The target is a bacterial DUF4911 domain-containing protein.

Target sequence: MQLFHFIIRVPKEHSSFIYFQMEACEGLGFYSTLEFIPGQSFRDIDIKGPIEFKEETLDLLNGLKKSTKLEFLKDEVIIDS

Starting antibody Fv, numbered sequentially along each chain: VH: QVQLVQSGAEVKKPGSSVKVSCKASGGTVKVRALSWVRQAPGQGLEWMGWILFRSGLANYAQKFQGRVIITADESSNTAYMELNSLKSEDTAVYYCAKIVARIDRSGGPGVYYYLDIWGQGTMVTVSS VL: DIVLTQTPLSLPVSLGDQASISCRSSQSLLNSNGNTYLHWYLQKPGQSPKLLIYKVSNRASGVPDRFSGSGSGTDFTLKISRVEAEDLGVYFCSQTLSYETATFGAGTKLELK

Modelled complex:
């Protein structure tokens, strides 16, 4: 089974918008927040899911780049056996 | 088919608190976001807030800020709404409702949502 | 907060009548992406509300085509071309312009004369 795996970095004030879209919209990957230092201006978000959800998840994230500073720190496909 | 089943009716005294539960069951996709809406007898709908199950992120209507706490337990598919410092005007039916969010991409990114599946409602009566 | 004002608050009708319900917003509901996030719900007597129309004019699944929504900016209308007994109840408009919040209008009660 193939899983997509992104790690993204966003400004902290935009993280709630990411969380809302990822949770409230169906057919996207699952996220978890990575550790951060109090006062840190950004949030790193771990996103994983079945490969069939990759395209819609990627489309969402690329669309968000137009309105927020979003960096991909990791973009890989892993095999879950 | 997703169903939202709420806890039973409650009678409370002024100054106390109430905690209403809303359990999601059925369907092929887990419920991941809910809103709470109340309706006083003979009155309209009043949005209280929403909750995201995984992150625990919640947001509240300004009127309820400081008095309402909305939480969720992802493992049990259950959300809770707690309203503190109850007054007689808090007498109402309290609904949970499933958020359906959609992403609009034309003209730039946007998200909207509506409430498609509602619980049966929980009557909370506040009287001395 | 965005305030939604519905008129009339009560709308007496006979079965078969055309009905029209207005919703006015205290500010534009037009998103910067060109979409308008105004929705309509129907609450039948003794029941929970049900989604009727989303994004001004899109009927929810199973909603008959005698229901239509229109409007833009701050002014919106729900029309029922021929009222049936099952259409009686309270109609609410609702907005989700910002994902962070929502509001409802006070409701319009559609009832028999």
């Amino acid at each position: 089974m193939q899983l997509f795996h992104f790690i993204i970095r966003v400004p902290k004030e935009h993280s709630s918008f990411i969380y809302f879209q990822m949770e409230a919209c169906e057919g996207l990957g699952f996220y978890s927040t990575l550790e951060f230092i109090p006062g840190q201006s950004f949030r790193d978000i771990d996103i994983k899911g079945p490969i069939e959800f990759k395209e819609e998840t990627l489309d969402l994230l690329n669309g968000l780049k137009k309105s927020t500073k979003l960096e991909f720190l990791k973009d890989e496909v892993i095999i879950d056996s | 088919q997703v169903q939202l089943v709420q806890s039973g009716a409650e009678v409370k005294k002024p100054g106390s608190s109430v905690k209403v539960s809303c359990k999601a069951s059925g369907g092929t996709v887990k419920v991941r976001a809910l809103s709470w809406v109340r309706q006083a007898p003979g009155q309209g709908l009043e949005w209280m807030g929403w909750i995201l199950f995984r992150s625990g992120l919640a947001n509240y209507a300004q009127k309820f800020q400081g008095r309402v706490i909305i939480t969720a337990d992802e493992s049990s598919n259950t959300a809770y709404m707690e309203l503190n410092s109850l007054k007689s005007e808090d007498t109402a039916v309290y609904y949970c409702a499933k958020i359906v969010a959609r992403i609009d991409r034309s003209g730039g990114p946007g998200v909207y949502y509506y409430l498609d599946i509602w619980g049966q409602g929980t009557m909370v009566t506040v009287s001395s | 907060d965005i305030v939604l004002t519905q008129t009339p608050l009560s709308l007496p009708v006979s079965l078969g009548d055309q009905a029209s319900i207005s919703c006015r917003s205290s500010q534009s509901l037009l998103n910067s992406n060109g979409n308008t996030y105004l929705h309509w719900y129907l609450q039948k007597p003794g029941q929970s509300p049900k989604l009727l129309i989303y994004k001004v004019s899109n009927r929810a699944s199973g909603v008959p085509d005698r229901f239509s929504g229109s409007g833009s900016g701050t002014d919106f209308t729900l029309k029922i071309s021929r009222v049936e007994a099952e259409d009686l109840g309270v109609y609410f408009c609702s907005q989700t312009l910002s994902y962070e919040t929502a509001t409802f209008g006070a409701g319009t009660k559609l009832e028999l004369k």

All structures and outcomes here are computed predictions of the interface, not measurements.

The first candidate carries light-chain Y99D, in CDR-L3, and predicted binding improves. Tyr99 lies against the target's Ser16, Phe17 and Phe20 and hydrogen-bonds to the Phe17 backbone, whereas aspartate only grazes Phe17. Meanwhile heavy-chain Arg32 gains packing on Ala24 and Glu26, and heavy-chain Ile99 on Phe20, though Ile103 leaves Leu60. Removing the ring may let the heavy chain seat better. This becomes the current lead.

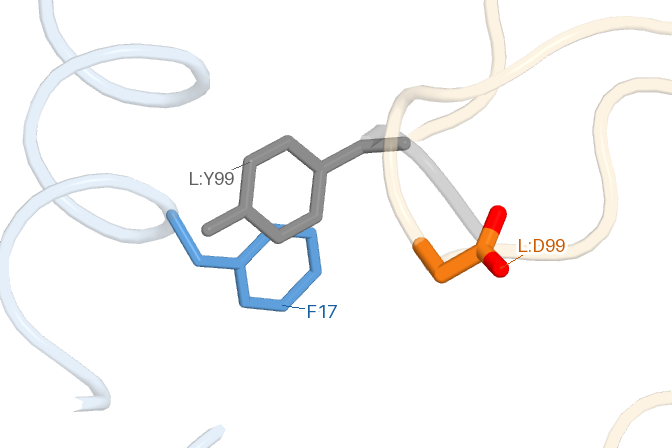
Light-chain Y99D beside target Phe17, with the old side chain gray, the new one orange and target residues blue. Throughout, dashed lines are the polar contacts of just the one model drawn; the text goes by what most predictions agree on, which may be fewer bonds.

Heavy-chain R32H, in CDR-H1, is predicted to underperform the current lead by a wide margin. Arg32 hydrogen-bonds to the backbone of target Glu23 and rests on Ala24 and Glu26; with histidine, no reliable pose emerges. The shorter, mostly neutral side chain probably cannot replace arginine's reach and charge on this acidic patch.

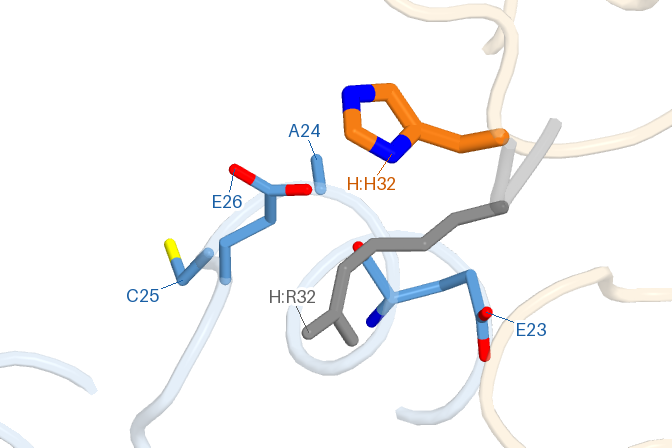
Heavy-chain R32H with target Glu23, Ala24, Cys25 and Glu26.

The candidate with heavy-chain A101F and V111S, modelled with the target, appears a much weaker binder. In CDR-H3, Ala101 sits against the target's Ala24 and Cys25, and Val111 against Gln21, Cys25 and Leu60. The variant cannot be placed with confidence. Crowding by phenylalanine or lost nonpolar packing with serine could be responsible.

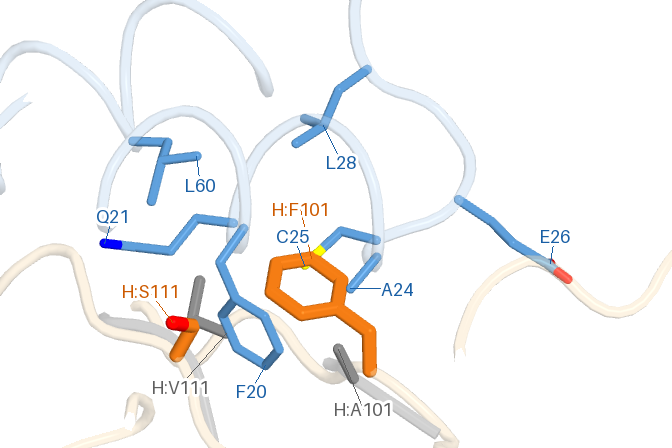
Heavy-chain A101F and V111S laid onto the earlier pose, near target Gln21, Ala24, Cys25 and Leu60.

As for heavy-chain L52F with G108S, predicted binding ends up far worse. Leu52, in CDR-H2, packs against target Phe20 and Glu23, while Gly108 in CDR-H3 makes no consistent contact. The pose becomes uncertain. A ring may not fit leucine's space, although serine could also disturb a loop that relies on glycine's flexibility.

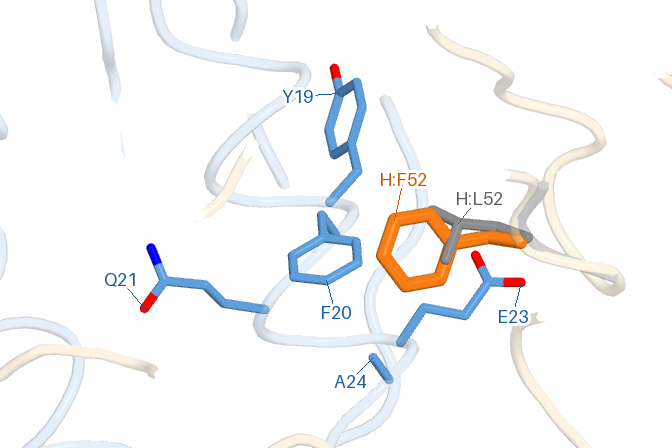
Heavy-chain L52F laid onto the earlier pose, near target Tyr19, Phe20 and Glu23.

With heavy-chain S55E and R105Y, binding drops sharply in the model. Ser55 in CDR-H2 hydrogen-bonds to target Glu23 through backbone and side chain, and Arg105 in CDR-H3 forms a salt bridge with Glu56. No convincing complex remains. Placing an acid beside Glu23 and removing the charge partner of Glu56 are both plausible causes.

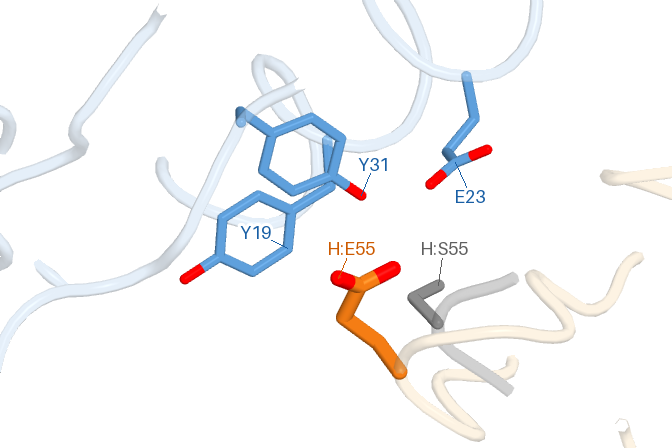
Heavy-chain S55E with target Tyr19, Glu23 and Tyr31.

The next candidate combines heavy-chain V29I with light-chain S98G, and predicted binding is essentially unchanged. Val29 in CDR-H1 only brushes target Glu26, and isoleucine finds no lasting contact. In CDR-L3, serine and glycine alike just skim Phe17. Both positions seem peripheral, and the current lead stays.

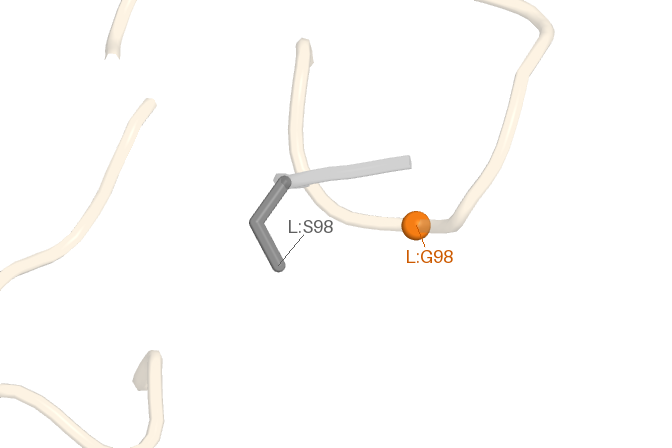
Light-chain S98G, with no target residue close enough to be drawn.

Heavy-chain P109K, in CDR-H3, roughly matches the current lead in predicted binding. Lysine packs against target Asp59 as proline does, without forming a salt bridge, and heavy-chain Ser55 picks up a hydrogen bond to Tyr31. The added charge apparently buys little, and it is not kept.

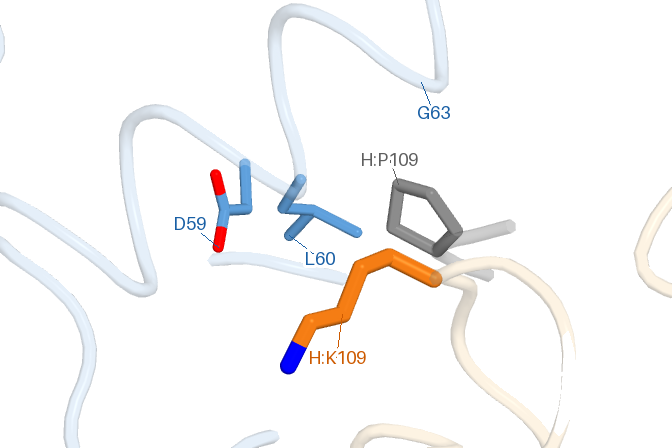
Heavy-chain P109K with target Asp59, Leu60 and Gly63.

Modelled in the complex, the heavy-chain A101I candidate looks a far weaker binder. Alanine's methyl group lies against target Ala24 and Cys25, and isoleucine yields no dependable pose. As with phenylalanine, the likely problem is too much bulk where CDR-H3 approaches the end of the target helix.

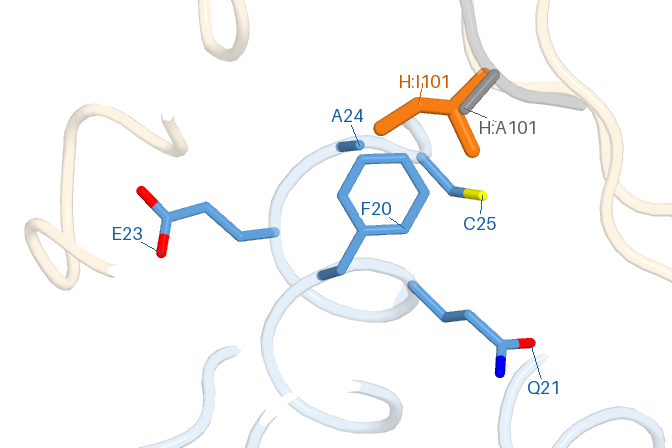
Heavy-chain A101I laid onto the earlier pose, near target Phe20, Ala24 and Cys25.

With heavy-chain L52H and R54N together, the antibody is expected to bind much worse. Leu52 covers target Phe20 and Glu23, while Arg54 packs on Glu23, hydrogen-bonds to it through its own backbone and reaches the Tyr31 backbone. The variant has no trustworthy pose. Histidine changes leucine's shape and polarity, and asparagine lacks arginine's length and charge; either could matter.

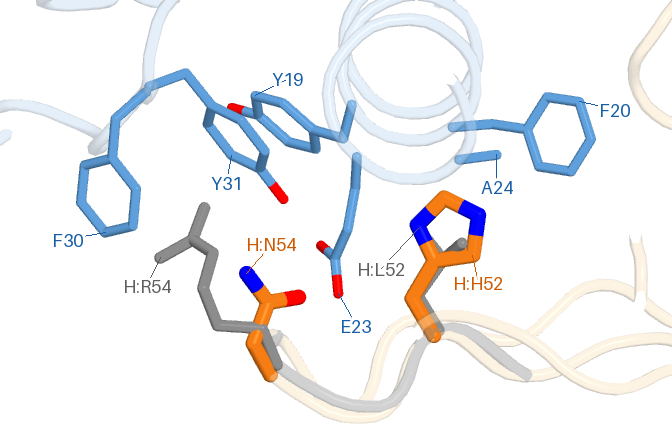
Heavy-chain L52H and R54N laid onto the earlier pose, near target Phe20, Glu23 and Tyr31.

On trying heavy-chain A101P, modelled binding falls steeply. Alanine's fit against target Ala24 and Cys25 gives way to an uncertain placement. Proline is compact, but it adds a ring, removes the backbone NH and restricts the loop, suggesting that this spot needs alanine's backbone geometry as well as its size.

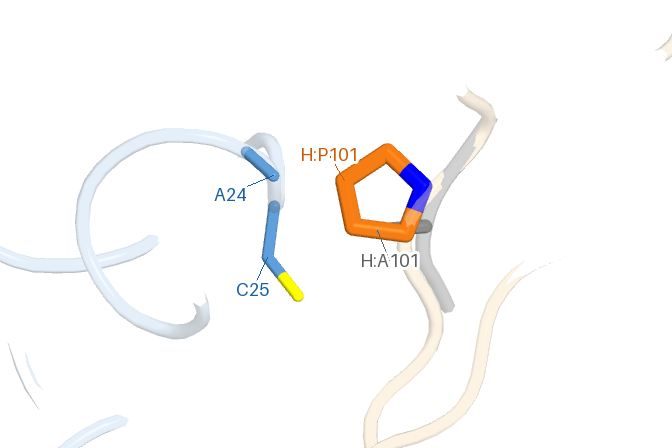
Heavy-chain A101P laid onto the earlier pose, near target Ala24 and Cys25.

Another candidate introduces heavy-chain I99D, in CDR-H3, and the predicted result is a large decline. Ile99 packs against target Phe20; with aspartate, the complex is no longer confidently defined. Burying a carboxylate against an aromatic ring is probably costly, and the hydrophobic contact would be lost too.

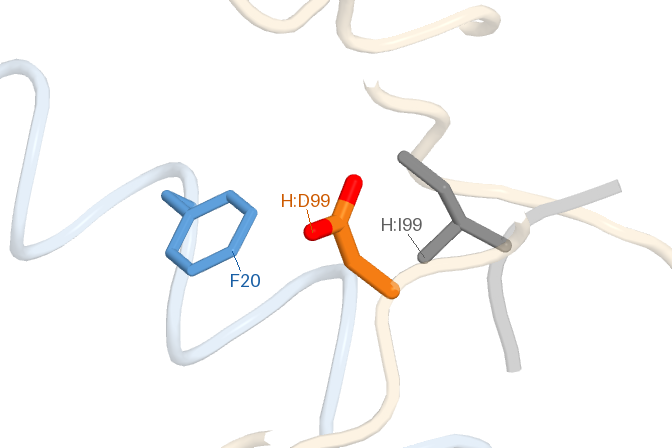
Heavy-chain I99D beside target Phe20.

Heavy-chain L57I with light-chain E100S is predicted to outperform the current lead. In CDR-H2, Ile57 keeps leucine's contact with target Tyr19 but gives up Ser16. In CDR-L3, Ser100 packs on both Phe17 and Phe20, where glutamate meets only Phe17. Heavy-chain Arg54 also gains a salt bridge to Glu23, Ser55 a hydrogen bond to Tyr31, and Ile103 packing on Cys25. A small neutral residue may suit the aromatic patch better than an acid, but neither substitution is tested alone. Both are carried into the new lead.

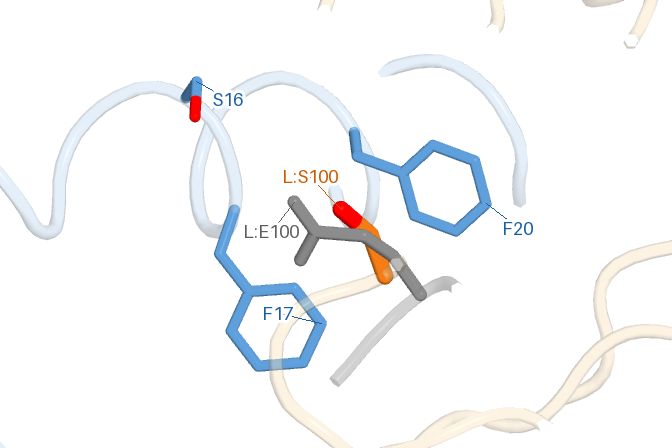
Light-chain E100S with target Ser16, Phe17 and Phe20.

The heavy-chain L52M candidate, as modelled, is seemingly a much weaker binder. Methionine touches the same target residues as leucine, Tyr19, Phe20 and Glu23, so its own contacts do not explain the drop. Heavy-chain Ser55 loses its bond to Tyr31 and Ile103 its packing on Cys25, hinting that leucine's branched shape helps position the interface.

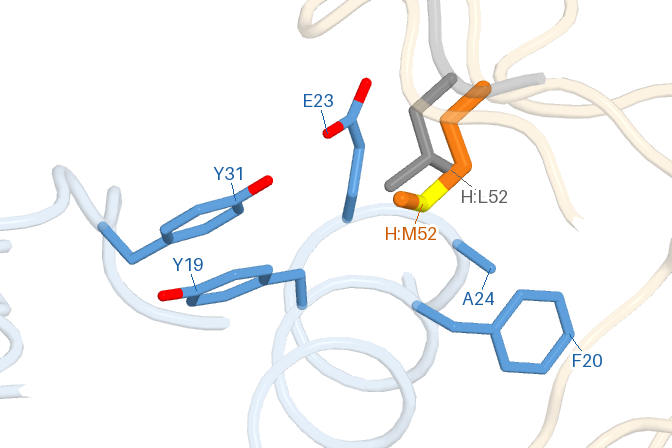
Heavy-chain L52M with target Tyr19, Phe20, Glu23 and Tyr31.

As for heavy-chain V111L with light-chain D99L, computed binding is far worse. Leu111 retains target Gln21 and Cys25 but trades Leu60 for Phe20, while heavy-chain Ile103 picks up Leu60. Light-chain Leu99 only grazes Phe20 and Leu64, much as aspartate grazes Phe17, and Ser100 loses Phe20. The extra bulk may unsettle the packing, though the two effects cannot be separated.

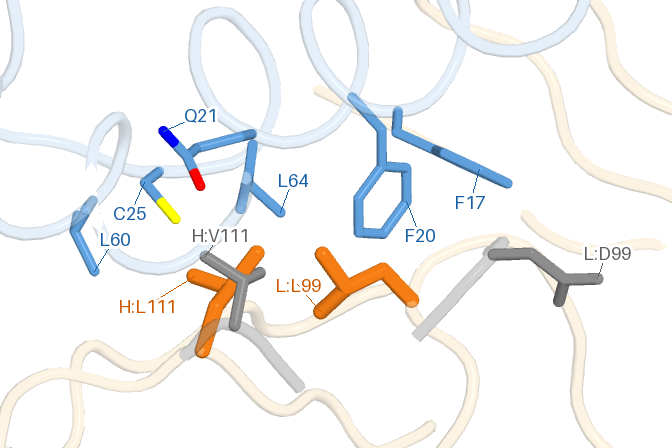
Heavy-chain V111L and light-chain D99L with target Phe17, Phe20, Gln21, Cys25, Leu60 and Leu64.

With heavy-chain S55N, binding drops markedly according to the model. Asparagine keeps the hydrogen bond to target Tyr31 but loses serine's bonds to Glu23. Heavy-chain Arg54 also loses its backbone bond to Glu23 while gaining packing on Tyr31, and Arg32 shifts its packing from Ala24 to Glu23. Serine's small hydroxyl side chain seems to let CDR-H2 close around the glutamate.

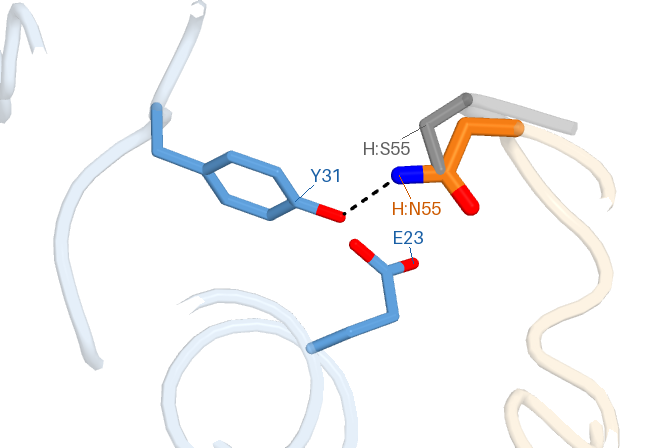
Heavy-chain S55N with target Glu23 and Tyr31.

Heavy-chain R32H is then paired with heavy-chain I99L, and the predicted outcome is a severe decline. Arg32 holds target Glu23, Ala24 and Glu26, and Ile99 rests on Phe20; the variant settles into no credible pose. R32H alone did the same to the previous lead, so this says little about leucine at 99.

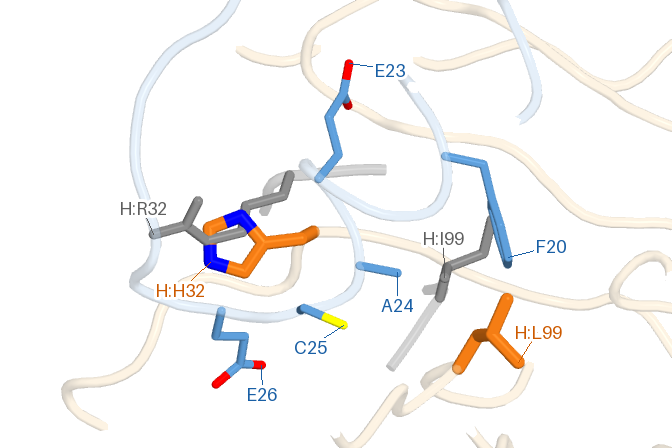
Heavy-chain R32H and I99L with target Phe20, Glu23, Ala24 and Glu26.

The best design therefore carries light-chain Y99D and E100S with heavy-chain L57I. It is predicted to bind far better than the starting antibody, although confidence in its interface is only moderate.

Final sequence: VH: QVQLVQSGAEVKKPGSSVKVSCKASGGTVKVRALSWVRQAPGQGLEWMGWILFRSGIANYAQKFQGRVIITADESSNTAYMELNSLKSEDTAVYYCAKIVARIDRSGGPGVYYYLDIWGQGTMVTVSS VL: DIVLTQTPLSLPVSLGDQASISCRSSQSLLNSNGNTYLHWYLQKPGQSPKLLIYKVSNRASGVPDRFSGSGSGTDFTLKISRVEAEDLGVYFCSQTLSDSTATFGAGTKLELK

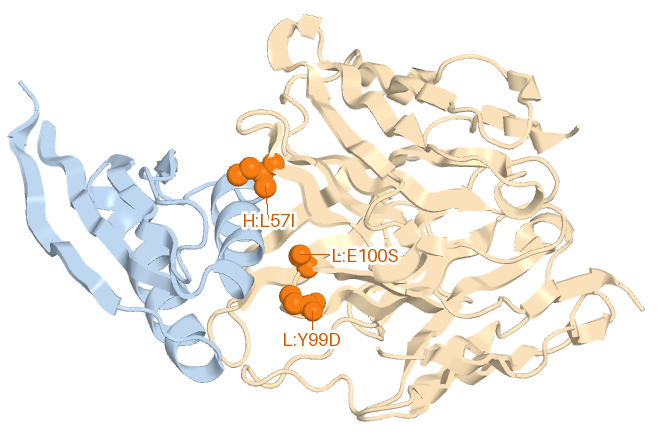
The final complex, target pale blue and antibody pale orange, with side chains that differ from the start as orange spheres.

For this target, the predictions favor closely fitted nonpolar packing around a helix, with precise polar contacts to its glutamate. Target Phe20 is covered by heavy-chain Trp50, Leu52, Ile99 and Tyr113, and Tyr19 by Leu52 and Ile57. Target Glu23 is held by heavy-chain Arg32, Arg54 and Ser55, a combination of long basic side chains and a small hydroxyl, with the latter two also reaching Tyr31. Heavy-chain Ala101 suits the close approach to Ala24 and Cys25, while Ile103 and Val111 supply branched hydrophobic packing around Cys25 and Arg105 pairs with Glu56. On the light chain, the favored design has short side chains at 99 and 100, beside target Phe17.

The predictions argue against bulk or proline at heavy-chain 101, an acid at heavy-chain 99, and histidine in place of Arg32. Even the conservative heavy-chain substitutions L52M and S55N are computed to be very costly. Heavy-chain 29 and 109 and light-chain 98 appear more forgiving, though the substitutions tried there bring no predicted gain.